# Editing a minibinder against a TerB family tellurite resistance protein

The binder covered a mostly helical surface of its target, a TerB family tellurite resistance protein from the Bacteroidota/Chlorobiota group. Phenylalanines, leucines and isoleucines lay there among polar and charged residues, with two loops completing the site.

Target sequence: MEMNLIDRSNYFRGLLLLTAKDKNISEPEKYLLIQKGRDLGFAKDFCEKALTELPDNEYIIDLPPVFSNPNVAEDFINEGLRIAFSDKSLHLFELKWLIKTADKNNVERKWVMDKVVEFLEKENKKSEVSHQQLVA

Starting binder, 64 residues: MPPDRRAEGIFLIYFYFGEELETNPEISRMFYALLNTKDEEVVEATFERVEELAKELAEARRRR

This is the structural model for those sequences.
């Protein structure tokens, strides 16, 4: 995936905003955010400071990121869903914001909804496997 | 990826100064430098200035 400097900065900003929508960023979410931030070129301590400052940041504009091309936006939305589902829930605020992000980046809403279904099916398969183990 | 001061600086501008990007010449000049300069010493100095401004803003907020 080819991301320029602006894409990488907006990607990380976007993930921080997404996870803050439910007002409680879980430890799994924090871990995944920091790992992704490091992949994007943000030092661990830098990521941790951004996470610490985010709840009190009155200056950040709550606008969806706009990327250089739709493929980056699709990668962002998929990563956002992966992080949101890490605590086994997708909140309505997160879904609405990801749909808005898709609109701003010329990504079809159907594509977003198909991805949500894909993640939900993964959760159902985990439940089915556990149930089968109990019957056996 | 190793840490990238250009990306970090641009992030801080978006994180604290996004509304000023088109209206504050100092912010605009720092943003441009982070994107375009080939001089890594200028990148480091610019990042440090952005970080300084961010710290001042955070401290001013705590005093309110």
């Amino acid at each position: 995936m080819e991301m320029n400097l602006i894409d990488r900065s907006n990607y990380f900003r976007g993930l921080l905003l997404l996870t803050a929508k439910d007002k409680n960023i879980s430890e799994p979410e924090k871990y995944l955010l920091i790992q992704k931030g490091r992949d994007l070129g943000f030092a661990k301590d830098f990521c941790e400071k951004a996470l610490t400052e985010l709840p009190d940041n009155e200056y950040i504009i709550d606008l969806p990121p706009v990327f250089s091309n739709p493929n980056v936006a699709e990668d962002f939305i998929n990563e956002g869903l992966r992080i949101a589902f890490s605590d086994k829930s997708l909140h309505l605020f997160e879904l609405k914001w990801l749909i808005k992000t898709a609109d701003k980046n010329n990504v079809e809403r159907k594509w977003v909804m198909d991805k949500v279904v894909e993640f939900l099916e993964k959760e159902n398969k985990k439940s089915e496997v556990s149930h089968q183990q109990l019957v056996a | 990826m190793p840490p990238d001061r250009r990306a970090e600086g641009i992030f801080l501008i978006y994180f604290y100064f996004g509304e000023e990007l088109e209206t504050n010449p100092e912010i605009s000049r720092m943003f441009y430098a982070l994107l375009n300069t080939k001089d890594e010493e200028v990148v480091e100095a610019t990042f440090e200035r952005v970080e300084e401004l961010a710290k001042e803003l955070a401290e001013a907020r705590r005093r309110r």

All structures and binding effects described here were computed, not measured. Each trial edited the baseline, the best binder so far, and edits were discarded unless stated otherwise.

## Trial 1: aspartate 4 to glutamine

Asp4, in the binder's opening loop, formed a salt bridge with target Arg8 and a backbone hydrogen bond with target Gly41. Glutamine was predicted to weaken binding greatly. It only grazed target Gly41 and Ala43, and binder Met1 and Pro3 also lost contacts. The charge pair had probably helped hold the loop in place.

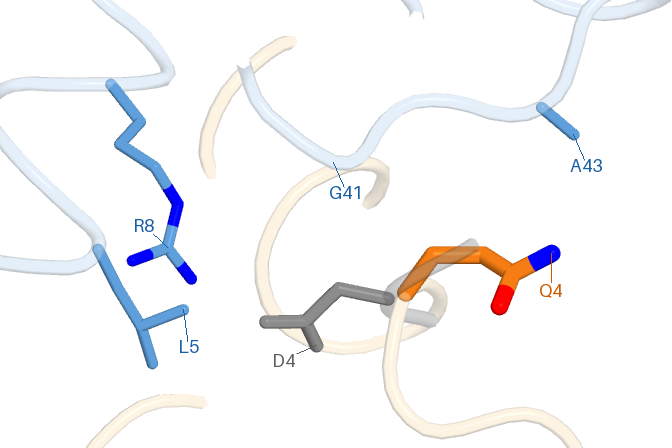
Aspartate 4 (old side chain, gray) to glutamine (new, orange), with target Leu5, Arg8, Gly41 and Ala43 in blue. In every panel, a dashed line is a polar contact in that particular model; the text counts only contacts that most of the models share.

## Trial 2: glutamate 8 to glutamine and alanine 58 to leucine

Glu8, in binder helix 1, lay against target Phe42 and Phe46 and hydrogen-bonded to the target's Ala43 backbone. Ala58, in binder helix 4, brushed target Glu53. Together the edits were predicted to strengthen binding, and both entered the baseline.

The new residues made the same contacts, leaving the gain unexplained. A neutral amide may be easier to bury beside aromatic rings than a carboxylate, but neither edit was tested alone.

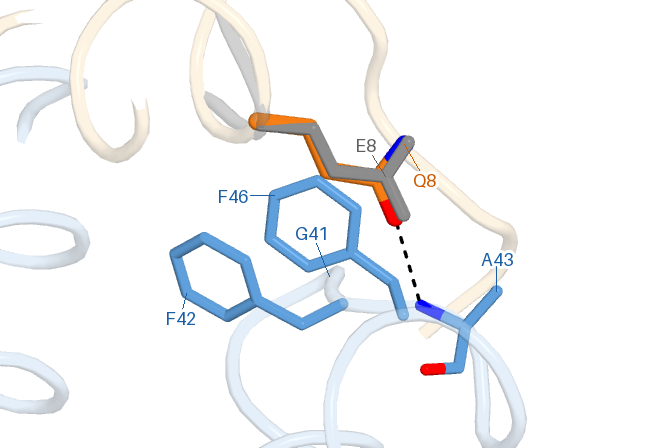
Glutamate 8 to glutamine, with target Phe42, Ala43 and Phe46.

## Trial 3: aspartate 4 to tyrosine and arginine 62 to tyrosine

Binder Asp4 paired with target Arg8, while Arg62, in binder helix 4, scarcely reached target Glu53. The predicted weakening was large, and the variant could not be placed reliably on the target. Tyrosine cannot form the salt bridge, a plausible cause, although either edit could have contributed.

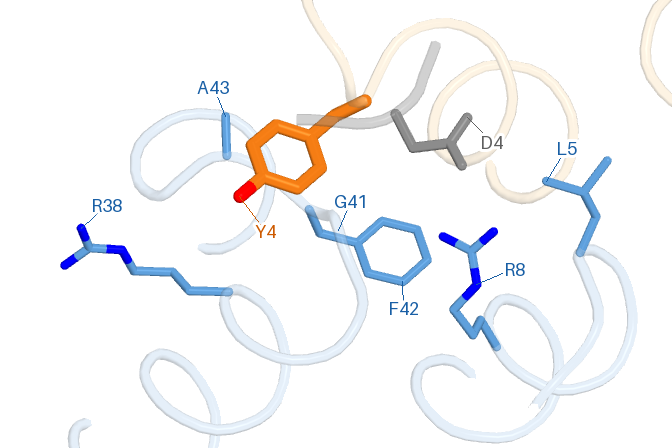
Aspartate 4 to tyrosine, overlaid on the baseline pose, with target Arg8, Arg38 and Gly41.

## Trial 4: proline 3 to aspartate and arginine 61 to tyrosine

Pro3, in the binder's opening loop, rested on target Ala43. Arg61, in binder helix 4, hydrogen-bonded to the backbone of target Asp56. Binding was predicted to weaken sharply. Binder Asp3 only skimmed target Leu5 and Arg8, binder Tyr61 met target Tyr59, and contacts along helix 1 shifted. Losing either proline's rigidity or arginine's hydrogen bond may have unsettled the fit.

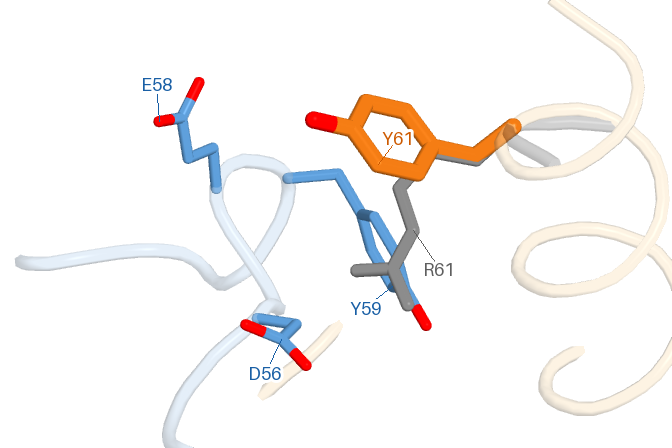
Arginine 61 to tyrosine, with the old binder overlaid on the new pose, beside target Asp56, Glu58 and Tyr59.

## Trial 5: aspartate 4 to glutamate and phenylalanine 15 to glutamate

Binder Asp4 held target Arg8 and Gly41. Phe15, in binder helix 1, nestled among target Ala50, Glu53, Leu54, Asn57 and Ile60. The pair of edits was predicted to weaken binding severely, and no dependable bound arrangement emerged. Position 4 kept its charge but grew longer, while position 15 brought an acid toward nonpolar residues and target Glu53. Either could have been costly.

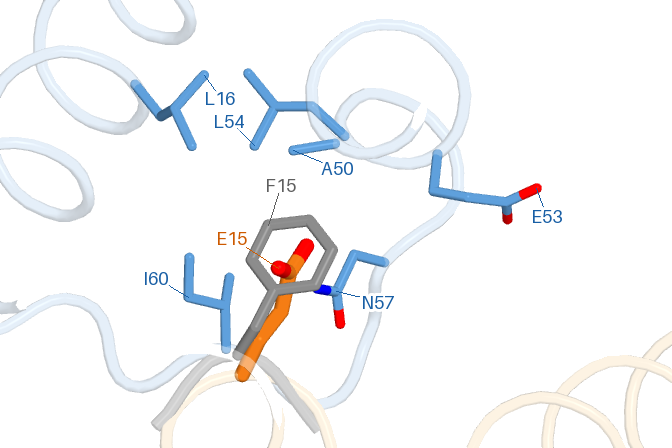
Phenylalanine 15 to glutamate, overlaid on the baseline pose, with target Ala50, Glu53, Leu54 and Ile60.

## Trial 6: phenylalanine 15 to alanine and glutamate 19 to proline

Binder Phe15 occupied the patch around target Leu54, and Glu19, in binder helix 2, touched target Ile61. These edits were predicted to weaken binding. Proline kept that contact and alanine gained a backbone hydrogen bond to target Ile61, while binder Tyr16 reached target Asn57 and Ile60. The additions apparently fell short of replacing the ring's packing, though the edits' effects were not separated.

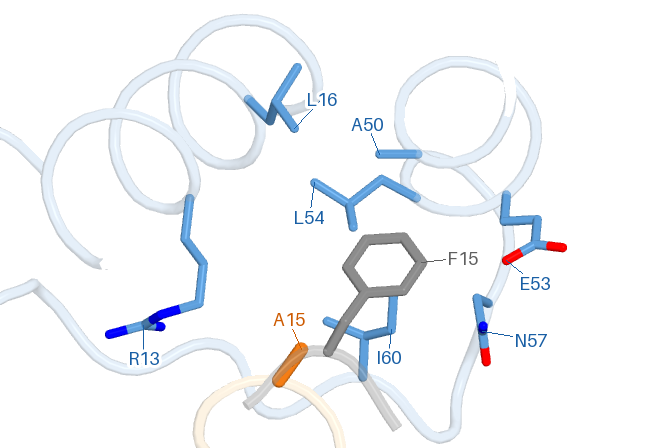
Phenylalanine 15 to alanine, with target Ala50, Leu54, Asn57 and Ile60.

## Trial 7: tyrosine 14 to arginine

Tyr14, in binder helix 1, lay across target Ser9 and Asn10. With arginine, predicted binding became much weaker. The new side chain made only glancing contacts, and binder Met1 and Phe15 lost some packing. A flexible, positive chain probably covered this surface less well than a flat ring, especially near target Arg13.

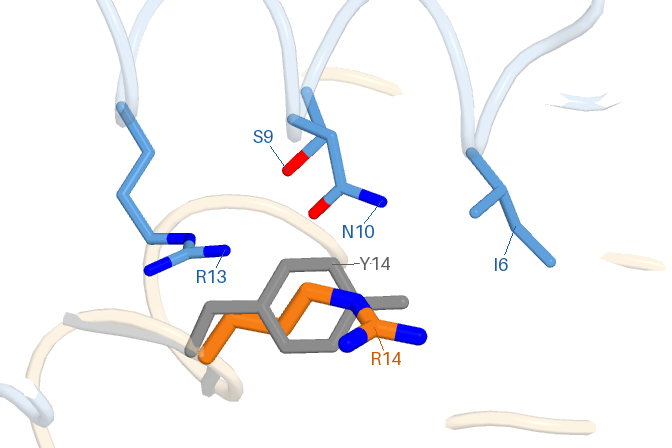
Tyrosine 14 to arginine, with target Ile6, Ser9, Asn10 and Arg13.

## Trial 8: phenylalanine 15 to valine and arginine 64 to tyrosine

Binder Phe15 reached target Ala50 and Leu54, and the baseline's last residue, Arg64, formed a salt bridge with target Glu58. A large weakening of binding was predicted. Valine instead touched target Arg13 and Ile60, with a backbone hydrogen bond to target Ile61, while tyrosine found no lasting partner. Lost packing and the lost charge pair could both have mattered.

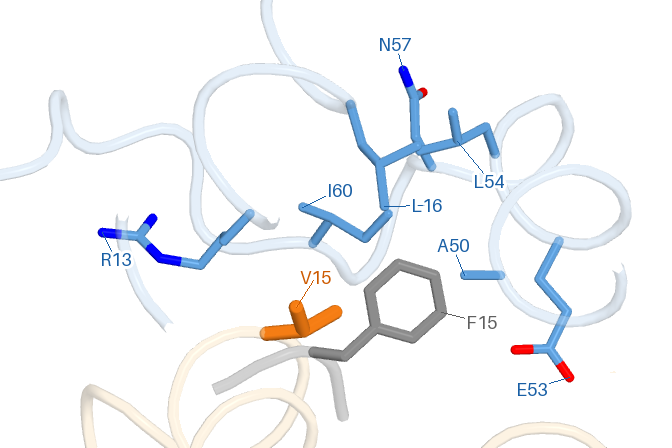
Phenylalanine 15 to valine, with target Arg13, Ala50, Leu54 and Ile60.

## Trial 9: leucine 57 to serine

Leu57, in binder helix 4, leaned against target Tyr59. Serine was predicted to weaken binding. It made no persistent target contact, presumably being too short and polar to cover the ring. A new hydrogen bond between binder Tyr16 and target Glu53 did not make up the difference.

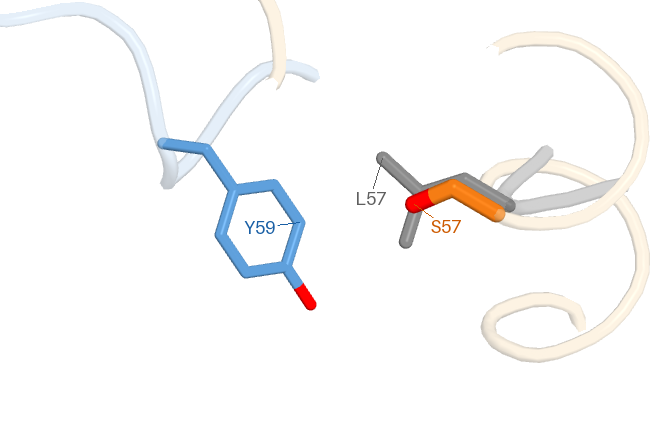
Leucine 57 to serine, with target Tyr59.

## Trial 10: phenylalanine 17 to leucine

Phe17, in the loop after binder helix 1, had no stable contact with the target. The edit weakened predicted binding. Leucine had no such contact either, but binder Ile10 lost target Leu5, and binder Arg61 lost its hydrogen bond to target Asp56. The effect was probably indirect, perhaps through the binder's own packing.

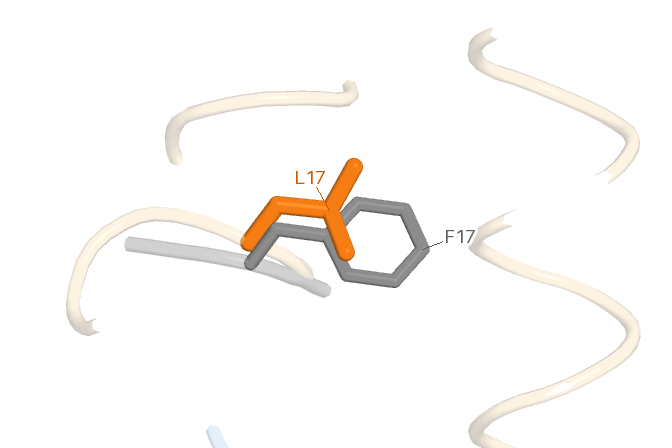
Phenylalanine 17 to leucine, with no target residue near enough to be drawn.

## Trial 11: alanine 7 to arginine

Ala7, in binder helix 1, sat against target Phe42, its backbone hydrogen-bonded to target Ser9. Arginine was predicted to weaken binding greatly. It kept those contacts and added others, including a hydrogen bond to the target's Leu40 backbone. However, its charge lay near target Arg8, whose salt bridge with binder Asp4 disappeared. Repulsion and crowding likely outweighed the added contacts.

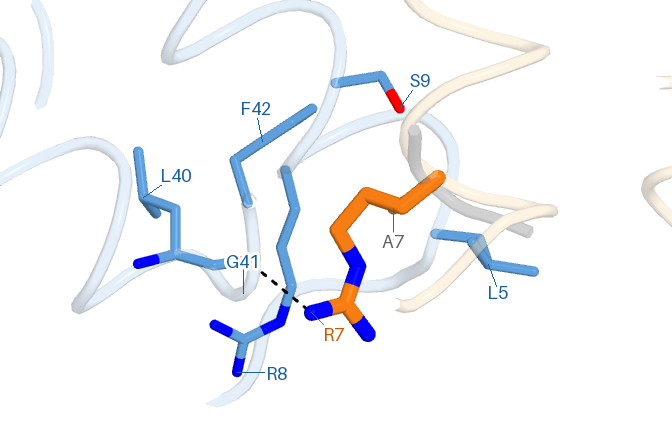
Alanine 7 to arginine, with target Arg8, Ser9, Leu40 and Phe42.

## Trial 12: phenylalanine 47 to tyrosine and arginine 64 to lysine

Phe47, in binder helix 4, met target Phe46, and binder Arg64 paired with target Glu58. Modelled binding weakened sharply. Tyrosine preserved the ring contact, but lysine did not sustain the salt bridge despite its positive charge. That loss, or the cost of burying a hydroxyl, might explain the result.

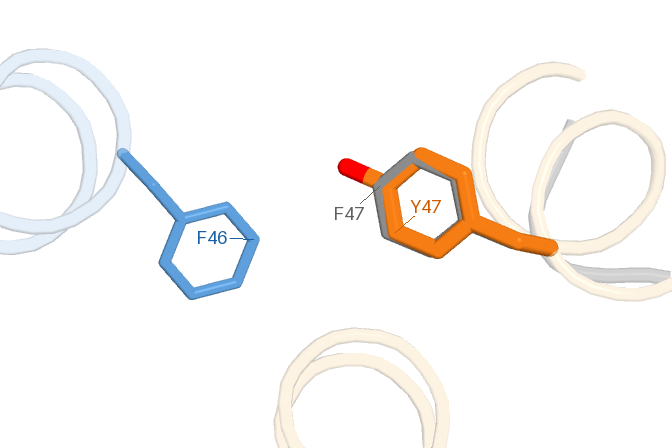
Phenylalanine 47 to tyrosine, with target Phe46.

## Trial 13: alanine 7 to phenylalanine and leucine 35 to tryptophan

Binder Ala7 adjoined target Phe42, while Leu35, in binder helix 3, covered target Leu5 and Ile6. The combination was predicted to weaken binding severely, leaving the binder's placement uncertain. Both edits added bulk where the proteins already met, so crowding at either site was plausible.

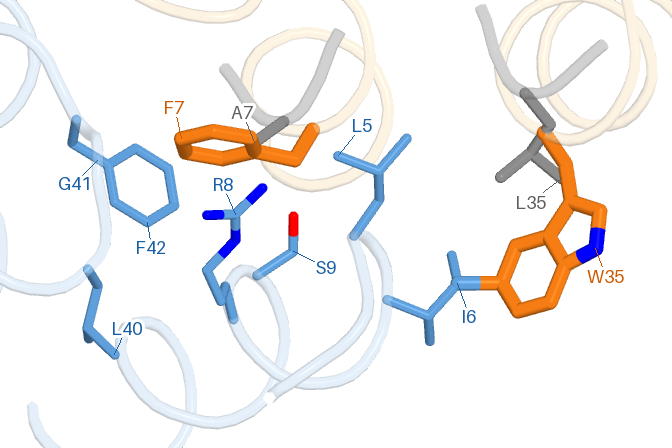
Alanine 7 to phenylalanine and leucine 35 to tryptophan, with target Leu5, Ile6, Ser9 and Phe42.

## Trial 14: alanine 7 to glutamate and tyrosine 14 to methionine

Binder Ala7 contacted target Ser9 and Phe42, and binder Tyr14 covered target Ser9 and Asn10. Far weaker binding was predicted, with no trustworthy pose from which to read contacts. Glutamate may have been too large for alanine's space, or methionine a poor substitute for the ring.

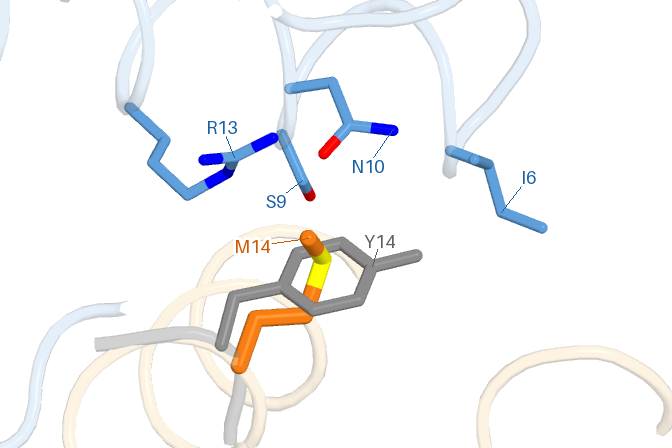
Tyrosine 14 to methionine, overlaid on the baseline pose, with target Ile6, Ser9, Asn10 and Arg13.

## Trial 15: phenylalanine 15 to valine

Binder Phe15 spanned target Ala50, Glu53, Leu54, Asn57 and Ile60. Valine alone was predicted to weaken binding greatly. Of those target residues it retained only Ile60, while adding Arg13, which pointed to lost ring packing. Size was probably not the whole explanation, since the smaller alanine, alongside binder Pro19, had cost less. Valine's branched side chain also suits helices poorly.

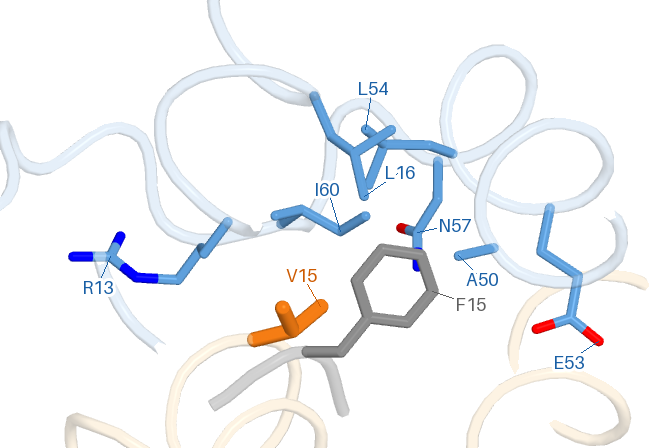
Phenylalanine 15 to valine, with target Arg13, Glu53, Leu54 and Ile60.

## Trial 16: glycine 18 to proline

Gly18, at the start of binder helix 2, lightly touched target Ile61. Proline was predicted to strengthen binding and joined the baseline. Its ring settled against target Tyr59 and Ile61, and binder Tyr16 also gained contact with target Tyr59. Proline probably supplied nonpolar surface while stiffening the backbone at a helix start, where it is often well tolerated.

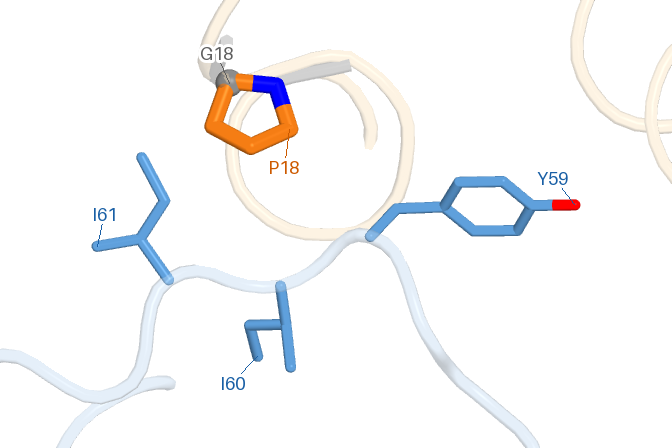
Glycine 18 to proline, with target Tyr59, Ile60 and Ile61.

## Trial 17: proline 3 to glutamate

Pro3, in the binder's opening loop, still rested on target Ala43. Against the new baseline, glutamate was predicted to weaken binding. It touched the same residue, so contacts did not explain the loss. The loop may have become more flexible.

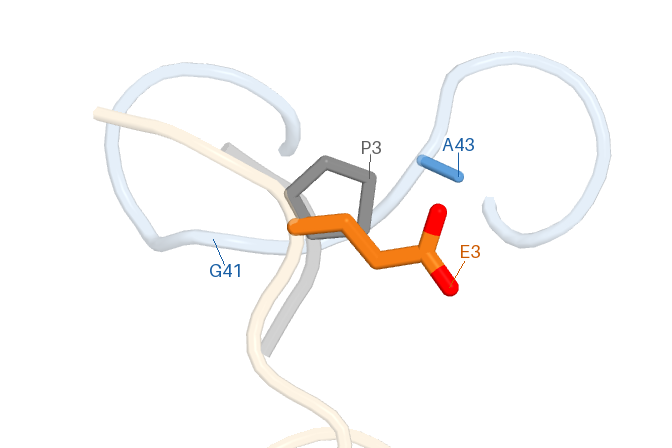
Proline 3 to glutamate, with target Gly41 and Ala43.

## The final design

The best design came from trial 16 and carried glutamate 8 to glutamine, glycine 18 to proline and alanine 58 to leucine. It was predicted to bind more strongly than the start, with a confidently modelled interface.

Final sequence: MPPDRRAQGIFLIYFYFPEELETNPEISRMFYALLNTKDEEVVEATFERVEELAKELLEARRRR

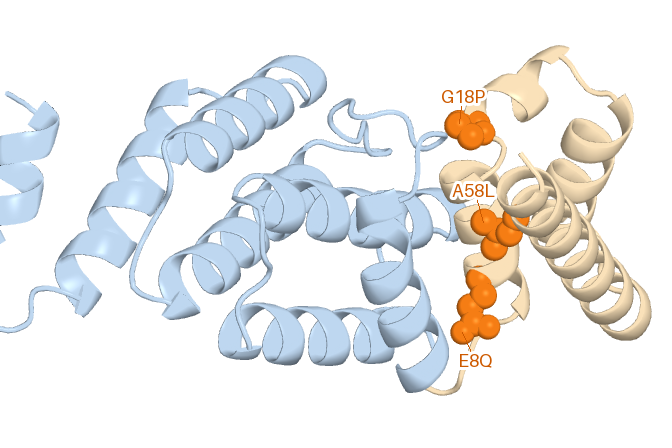
The final complex, with the target pale blue, the binder pale orange and side chains that differ from the start as orange spheres.

## What this target wants from a binder

Binder helix 1 carried much of the interface. Its Phe11, never edited, sat among target Phe12, Leu16, Phe42 and Phe46. Around it, the predictions favored aromatic rings at binder positions 14 and 15 and a small alanine at 7. Neutral glutamine at 8 was favored together with leucine at 58.

At one edge, they favored binder Asp4 opposite target Arg8, preceded by a rigid Pro3. At the other, they favored nonpolar cover for the target's Tyr59 loop, supplied by binder Pro18 and Leu57. Binder Phe17 appeared to help indirectly, whereas support for binder Phe47 and Arg64 came only from paired edits.

The predictions argued against removing the binder's acid at 4, adding bulk or charge at 7, replacing the rings at 14 and 15, or putting a small polar residue at 57.